# Fitting a helical minibinder to a Bdellovibrio methyltransferase

The starting design is a 65-residue minibinder whose two helices lie against a loop-rich surface of a SAM-dependent methyltransferase from Bdellovibrio.

Target sequence: MQLIFDQLLPGQPVWDFCCDHGILGISAYRSGLFPEVYFVDQVAHIMDQLRARFSEKHFDELSTSRAEFFTSAGEDLDTVLKGNVVIAGVGTHTIFKILNSLHQKDLLQAQRVILCPQNYEDKLIGFLSEIPNFQYEFCNEHYEFVERGRARKLLILHKKSVMESV

Starting binder: SEMARLKREVLRRQRQLMKVKQRAIDMRDDGDGRYSPEEIRRQARILKRAQREFQAFARAVYDSQ

Folding the sequences together gives this model.
């Protein structure tokens, strides 16, 4: 989790697709380094637990950040995503489905997208490379780590510069 | 760097707020029913100002790219 936190662009929003019960988003909120933190999960009781945490009396002392909660499948989001998008702890198919849907709707406008698929990282890279007019390129720096005895890879995408494509 | 300086100030103010909150807890254990919520609120305001300064600087850096 700290490895993902270290890759977030400060001063920008953070979108946490909360497969991990929002632990990253909570850390981003408490840091006070990001103006907004958005939590996305289709499971209502997970989102209700998150909302309850932010209603506790301790929240008024720690951070100027704003938190918002979307009980929605990621592919069904209907708002523009800016800043940082994090999708971790789900399969490659789910990640592709979310990103492709947001791209098709012209909603994926984040400067950085951080991905940690559960399996098949090379398959995900291939799927994303085939999206027409996809606005992102892979960062040359990829981070490897071990989680529960498995080697995992953190994929970092940067939004392409429009001026460079002309 | 200025961004690093501003981030260090946020961290410093986080530590200061935690110290004030810990002192309030310790005084409550001594049977003093009056803690200083005004000092906690003051330190929280200082922390939030530091956070806003950092966020504004970081946003300006990215907007200039």
């Amino acid at each position: 989790m700290q490895l993902i936190f270290d890759q977030l662009l400060p001063g920008q929003p953070v979108w946490d697709f909360c497969c991990d019960h929002g632990i990253l988003g909570i850390s981003a909120y408490r840091s006070g380094l990001f103006p907004e933190v958005y939590f996305v999960d289709q499971v209502a009781h997970i989102m209700d637990q998150l909302r309850a945490r932010f209603s506790e009396k301790h929240f008024d002392e720690l951070s100027t950040s704003r938190a918002e909660f979307f009980t929605s499948a990621g592919e069904d989001l209907d708002t523009v995503l800016k800043g940082n998008v994090v999708i971790a702890g789900v399969g490659t198919h789910t990640i592709f489905k979310i990103l492709n849907s947001l791209h098709q709707k012209d909603l994926l406008q984040a400067q950085r997208v951080i991905l940690c698929p559960q399996n098949y990282e090379d398959k995900l890279i291939g799927f994303l490379s085939e999206i027409p007019n996809f606005q992102y390129e892979f960062c040359n720096e990829h981070y490897e780590f071990v989680e529960r005895g498995r080697a995992r890879k953190l994929l970092i995408l940067h939004k392409k510069s429009v001026m460079e494509s002309v | 760097s200025e961004m690093a300086r501003l981030k260090r100030e946020v961290l410093r103010r986080q530590r200061q707020l935690m110290k004030v909150k810990q002192r309030a807890i310790d005084m409550r254990d001594d049977g003093d029913g009056r803690y200083s919520p005004e000092e906690i609120r003051r330190q929280a305001r200082i922390l939030k100002r530091a956070q806003r300064e950092f966020q504004a600087f970081a946003r300006a850096v990215y907007d200039s790219q």

All structures and binding outcomes here come from computation, and none has been measured.

The binder's second helix supplies most of the contacts. Its F54, A58 and Y62 cover the area around the target's P10, its Q51 and Q55 hydrogen-bond to the target's backbone, and its L47, K48 and R52 lie along target residues D60 to T64. On the first helix, Q14 bonds to the backbone of the target's S31, and K21 forms a salt bridge with the target's E61.

Each candidate carries substitutions in the binder and is compared with the current lead, initially the starting design.

## 1. K21→V/Y62→N

Would K21→V/Y62→N bind more weakly than the current lead, or more strongly?

Prediction: Much more weakly, most likely. The candidate has no reliable placement on the target. Valine cannot keep the first helix's salt bridge to the target's E61, and asparagine lacks the ring that covers the target's L9, P10 and Q12. Either change could be responsible.

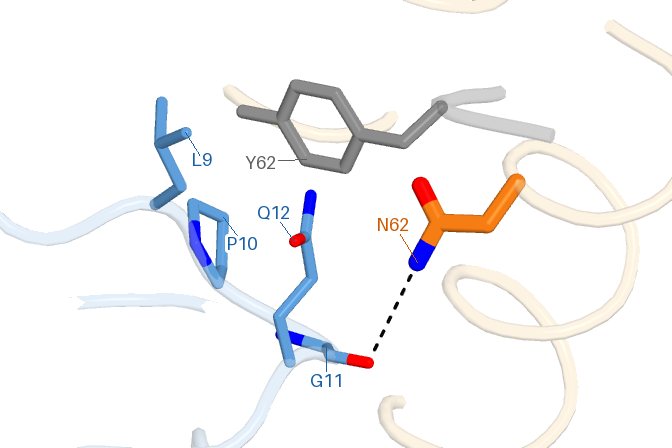
Y62→N beside the target's L9, P10, G11 and Q12, with the old side chain gray, the new one orange and target residues blue. Dashes in these pictures mark polar contacts in a single prediction; a bond that most other predictions lack is treated as absent in the text.

## 2. K7→V/Y62→W

Is binding better after K7→V/Y62→W, or not?

Prediction: It is expected to be far worse, and no clear binding arrangement emerges. K7, on the first helix, only grazes the target's L33. Tryptophan keeps position 62 aromatic but may be the wrong shape for the target's L9, P10 and Q12, although the pairing leaves the cause open.

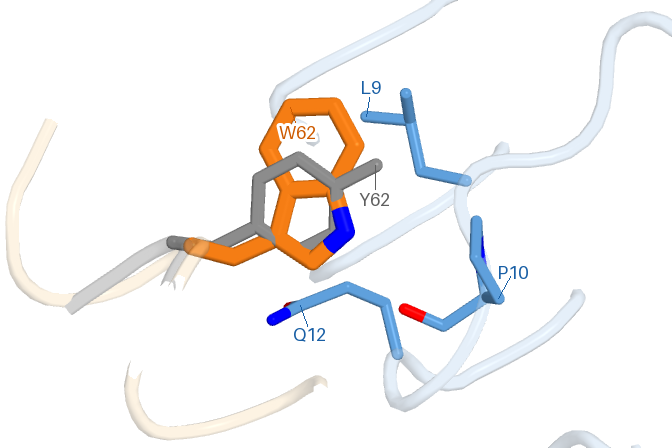
Y62→W overlaid on the lead's pose, near the target's L9, P10 and Q12.

## 3. L17→F/Q51→Y

Is L17→F/Q51→Y a good idea or a bad one for binding?

Prediction: A bad one, as modelled affinity drops. The binder shifts, and position 17, formerly at the fringe of the target's E61, now rests on the target's G32 and L33. Y51 keeps glutamine's hydrogen bond to the target's T64 backbone but loses the one to L62.

The first helix gains contact with the target's S31 and L33, while the binder's Q14 and K48 lose their backbone bonds and K21 its salt bridge. The added packing apparently does not make up for the losses.

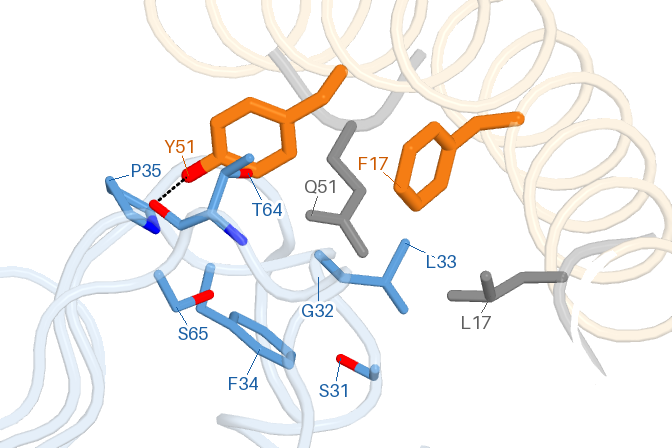
Q51→Y and L17→F, with target residues S31 to P35, T64 and S65.

## 4. Q55→V

Is the Q55→V candidate going to bind worse?

Prediction: Yes, computed binding is weaker. From the second helix, glutamine reaches along the target's L33, F34 and P35 and hydrogen-bonds to the backbone of G32 and F34. Valine touches only P35. Exposed loop backbone offers polar groups that a short hydrocarbon cannot pair with, which probably explains the decline despite some new contacts elsewhere.

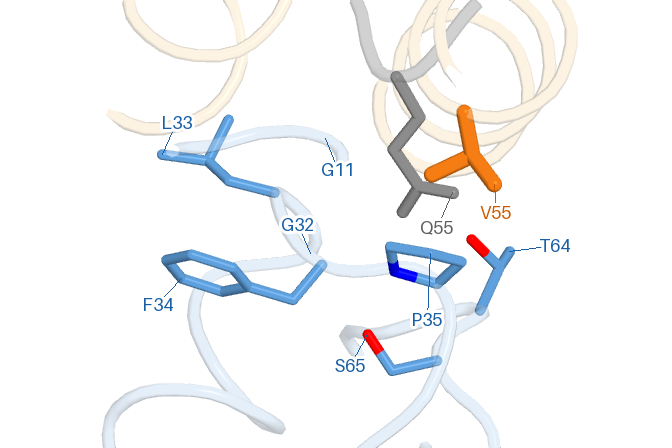
Q55→V with the target's G11, G32 to P35, T64 and S65.

## 5. Y62→R

Would Y62→R weaken binding relative to the current lead, or strengthen it?

Prediction: It most likely weakens it greatly, leaving the binder's position uncertain. This substitution comes alone, so it shows that position 62 matters in its own right. Arginine is long, flexible and charged, and presumably cannot match the flat ring that tyrosine lays against the target's L9, P10 and Q12.

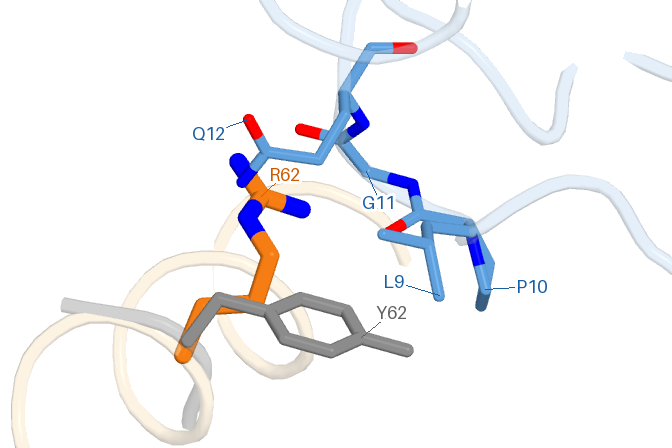
Y62→R overlaid on the lead's pose, beside target residues L9 to Q12.

## 6. F54→L

Does F54→L improve binding, or not?

Prediction: It does not. Expected binding is far poorer, with no dependable docking. F54, on the second helix, spans the target's P10 and L33, which belong to different loops. Leucine is also hydrophobic, so the result suggests that this spot needs the ring's reach or flat face as well.

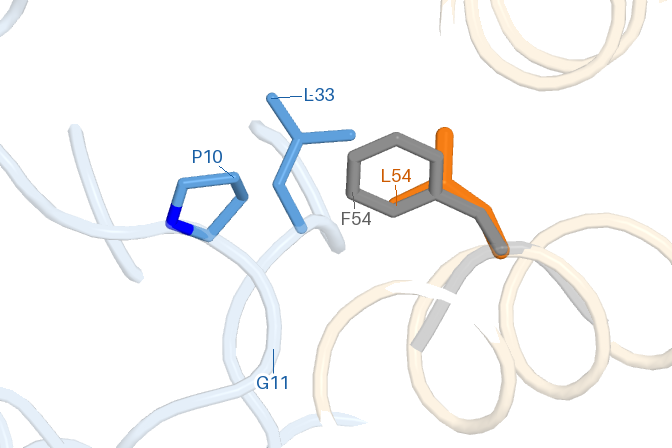
F54→L overlaid on the lead's pose, with the target's P10, G11 and L33.

## 7. K21→M/A58→L

For binding, is K21→M/A58→L a good move or a bad one?

Prediction: A bad move, with a steep fall in modelled affinity and no settled complex. Methionine removes the charge that pairs with the target's E61. Leucine adds bulk where the binder's small A58 sits against the target's P10, and may crowd it. The two effects cannot be separated here.

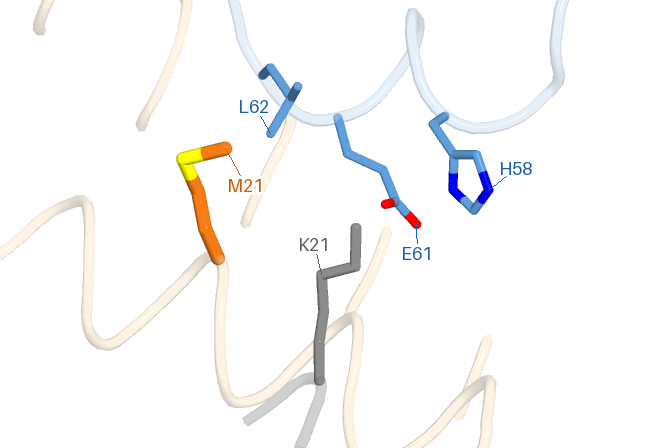
K21→M overlaid on the lead's pose, near the target's H58, E61 and L62.

## 8. Q51→H/F54→M

Will Q51→H/F54→M bind the target worse?

Prediction: Yes, it is computed to bind far worse, and its placement is unresolved. Histidine may not reproduce glutamine's bonds to the backbone of the target's L62 and T64. Methionine removes the ring over the target's P10 and L33. That loss could be enough, given F54→L, but neither substitution is isolated.

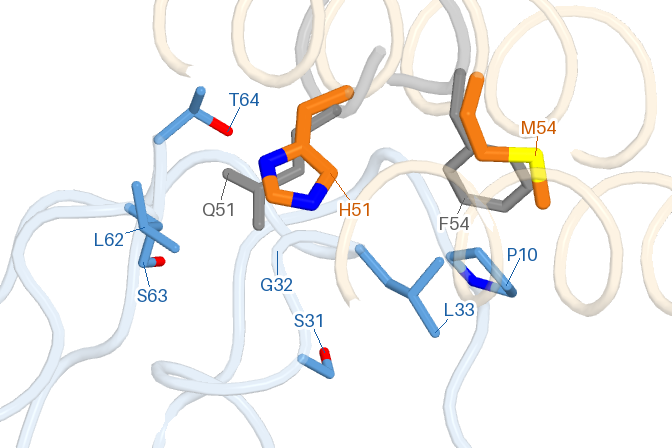
Q51→H and F54→M amid the target's P10, S31 to L33 and L62 to T64.

## 9. M3→F

Would M3→F bind more weakly than the current lead, or more strongly?

Prediction: Much more weakly, in all likelihood, with no convincing fit. M3 lies near the start of the first helix and only brushes the target's P10. A rigid ring might disturb that edge, but so faint a contact does not explain so large an effect.

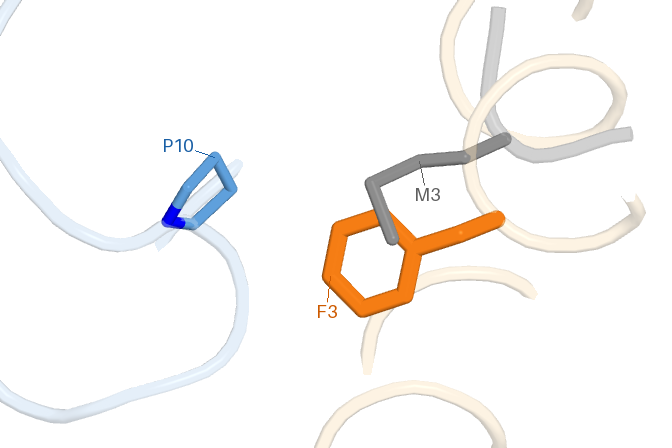
M3→F near the target's P10.

## 10. Q55→E/A58→I

Is binding better with Q55→E/A58→I, or not?

Prediction: No, it is expected to be much worse, and the binder finds no clear seat. Glutamate resembles glutamine in shape but cannot donate hydrogen bonds to the backbone around the target's G32 and F34. Isoleucine puts a branched side chain against the target's P10. Lost bonding, crowding or both may be at work.

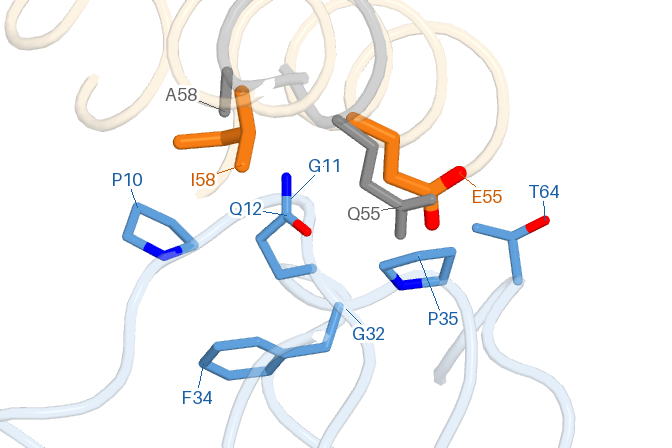
Q55→E and A58→I overlaid on the lead's pose, with the target's P10 to Q12, G32, F34, P35 and T64.

## 11. K19→R/D32→S

Is K19→R/D32→S a good idea or a bad one for binding?

Prediction: A good one, as modelled affinity rises. Neither position 19 in the first helix nor position 32 in the connecting loop keeps steady contact with the target, before or after. Elsewhere, the binder's Q51 and Q55 gain hydrogen bonds to the target's T64, while its Y62 loses touch with the target's L9.

The effect seems indirect, perhaps through the binder's shape or the removal of a negative charge, and neither substitution can claim it alone. Both are carried forward in the new current lead.

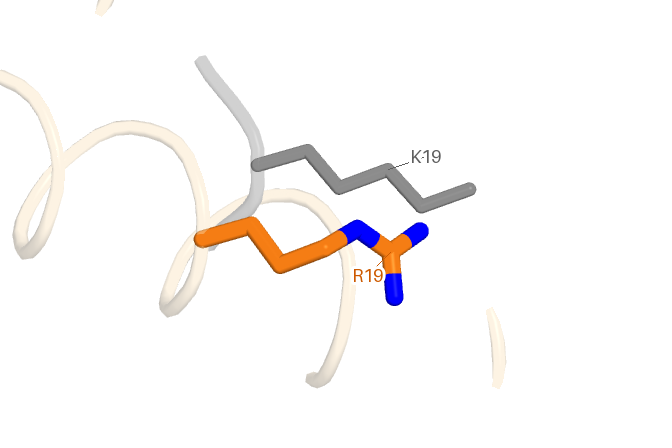
K19→R, with no target residue near enough to be drawn.

## 12. K7→I/Q55→V

Is the K7→I/Q55→V candidate going to bind worse?

Prediction: Yes, by a wide computed margin. I7 settles against the target's P10 and L33, where lysine hardly reached L33. V55 again touches only the target's P35, giving up bonds to G32, F34 and T64, and the binder's K48 loses its bond to the target's D60 backbone. Since Q55→V is unfavorable alone, the extra hydrophobic contact seems unable to replace those polar links.

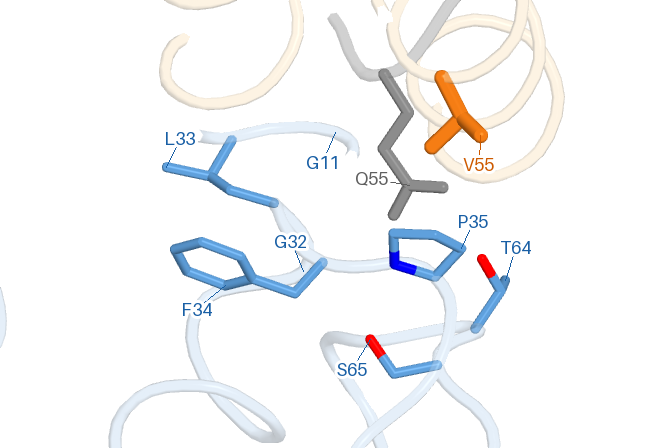
Q55→V beside the target's G11, G32 to P35, T64 and S65.

## 13. K21→L

Would K21→L bind more weakly than the current lead, or more strongly?

Prediction: Much more strongly, most likely. Lysine's salt bridge to the target's E61 disappears, leucine rests against the target's S31, and the binder shifts. Its Q14 and M18 now meet the target's L33, and its A24 meets the target's L62. Its Q14 and K48 give up bonds to the backbone of the target's S31 and D60. In this arrangement, the binder's R28 pairs with E61.

An exposed salt bridge can be worth little, and leucine plausibly lets the first helix lie more snugly. Candidate 3 gains some of the same contacts, so they are not the whole explanation. Valine and methionine appear here only alongside other substitutions, so their own merit is unknown. K21→L joins the current lead.

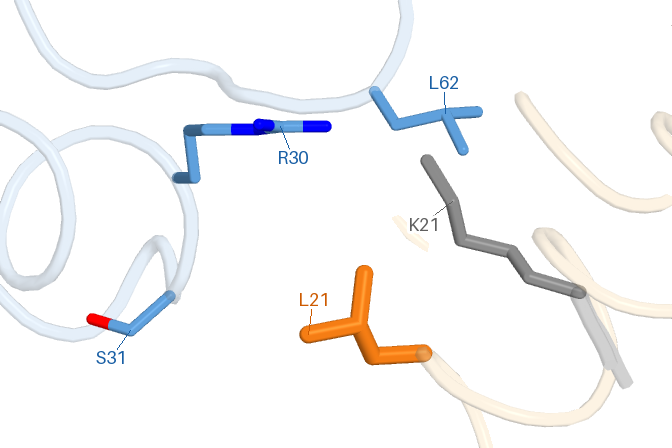
K21→L near the target's R30, S31 and L62, with the earlier binder overlaid on the candidate's pose.

## 14. L47→F/D63→I

Does L47→F/D63→I make binding better, or not?

Prediction: It is expected to make it far worse. F47 keeps leucine's contact with the target's L62 and adds S63. At the end of the second helix, I63 loses aspartate's hydrogen bond to the target's Q12 and merely skims Q111.

The binder's Q51 trades its bond to the target's L62 backbone for bonds to G32, S63 and S65, and its Q55 loses those to F34 and T64. This rearranged network may be less favorable, whichever substitution causes it.

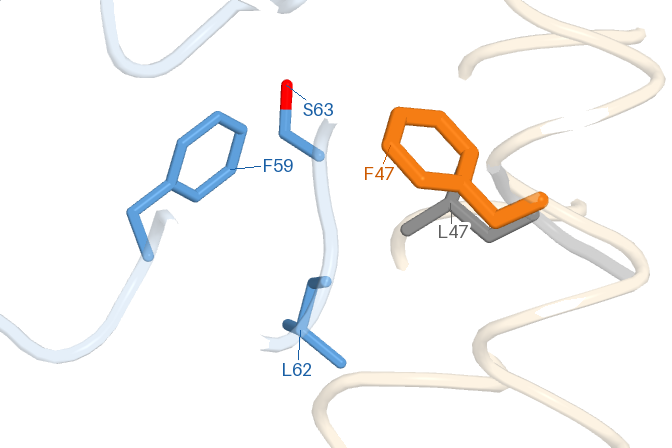
L47→F with the target's F59, L62 and S63.

## 15. M18→F/I25→D

Is M18→F/I25→D good or bad for binding?

Prediction: Bad, with sharply lower modelled affinity and no trustworthy placement. Both positions are on the first helix. A stiff ring may fit poorly where flexible M18 lies on the target's S31 and L33. Aspartate puts a charge where I25 grazes the target's hydrophobic L62, and it is also a poor helix former. Either could contribute.

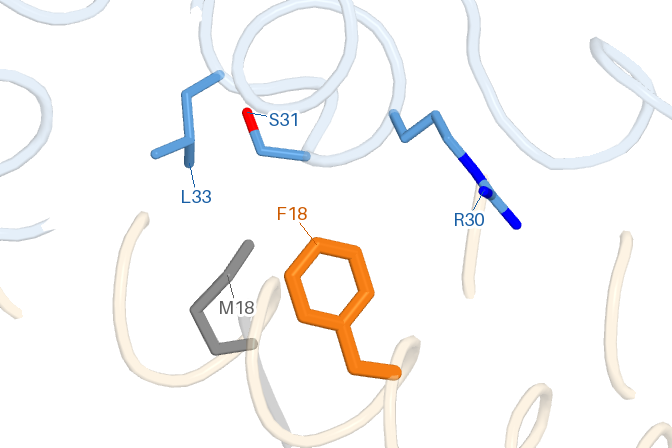
M18→F overlaid on the lead's pose, near the target's R30, S31 and L33.

## 16. Y62→I

Will the Y62→I candidate bind worse?

Prediction: Yes, computed binding is far weaker. Tyrosine covers the target's L9, P10 and Q12, and its backbone bonds to the target's Q111. Isoleucine retains only the Q12 contact. The binder's D63 and Q55 also lose their bonds to the target's Q12 and T64, respectively. Tyrosine's particular size and shape seem to steady this end of the helix.

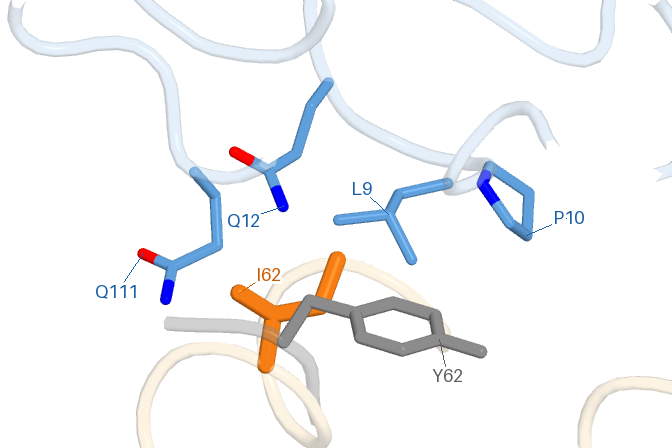
Y62→I with the target's L9, P10, Q12 and Q111.

## 17. L21→H/Q65→M

Would L21→H/Q65→M weaken binding relative to the current lead, or strengthen it?

Prediction: It most likely weakens it greatly. H21 leaves the target's S31 and makes only glancing contact with E61. The binder's R28 comes off the target's L62, although its K48 regains the bond to the target's D60 backbone. The binder's terminal position 65 has no lasting target contact either way, so the more polar histidine is the likelier cause, though this is unproven.

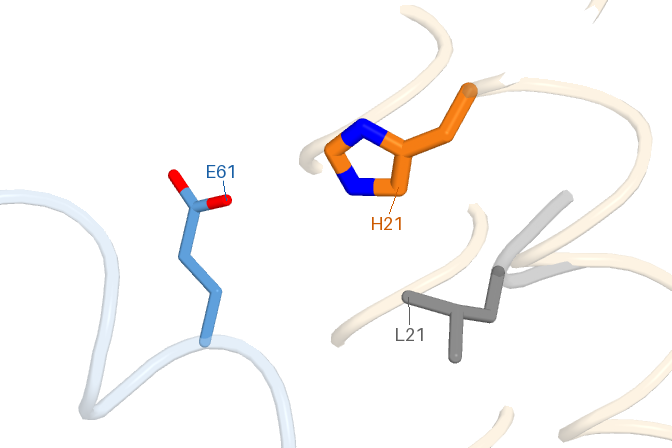
L21→H near the target's E61, with the earlier binder overlaid on the candidate's pose.

## 18. A44→F/Q55→M

Is binding better after A44→F/Q55→M, or not?

Prediction: No, it is expected to be far worse, with no well-defined complex. Phenylalanine adds bulk on the second helix where A44 just reaches the target's L62. Methionine has glutamine's length but no amide for the target's G32, F34 and T64. That fits the other results at position 55, though F44 may share the blame.

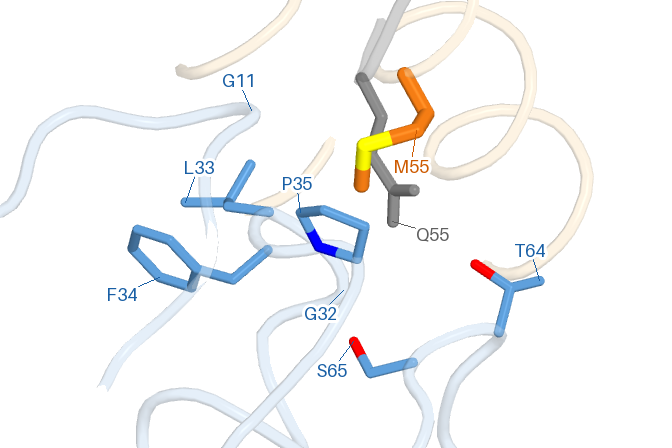
Q55→M among the target's G11, G32 to P35, T64 and S65.

## The resulting design

The best design overall is candidate 13, which carries K19→R/K21→L/D32→S. It is predicted to bind far better than the starting design, and its interface is modelled with confidence.

Final binder: SEMARLKREVLRRQRQLMRVLQRAIDMRDDGSGRYSPEEIRRQARILKRAQREFQAFARAVYDSQ

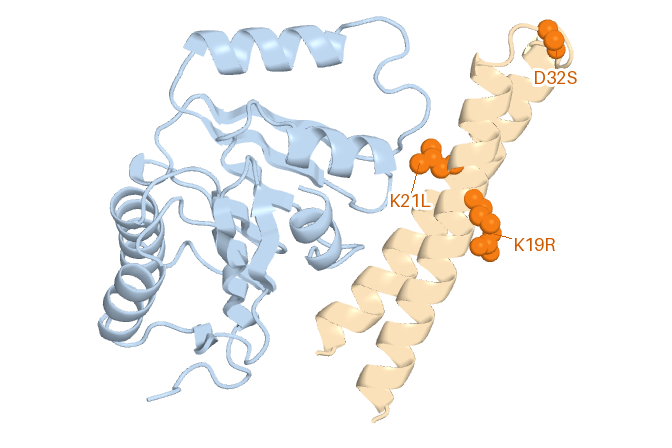
The whole final complex, with the target pale blue, the binder pale orange and side chains that differ from the start as orange spheres.

## What does this target want from a binder?

The predictions favor a second helix with phenylalanine at 54, spanning the target's P10 and L33, and tyrosine at 62, covering the target's L9, P10 and Q12. They favor glutamine at 55 to bond with the backbone of the target's G32 and F34. Glutamine at 51, small alanine at 58, leucine at 47 and aspartate at 63 also look worth keeping, though they are changed only in pairs.

On the first helix, the predictions favor leucine at 21 against the target's S31 over a lysine reaching for E61. The binder's M18, A24 and R28 add supporting contacts, and R19 with S32 seems to help from outside the interface.

The predictions argue against removing the rings at binder positions 54 and 62, replacing the hydrogen-bonding glutamines with hydrophobic side chains, or adding bulk simply to gain contact, even at the interface's edge.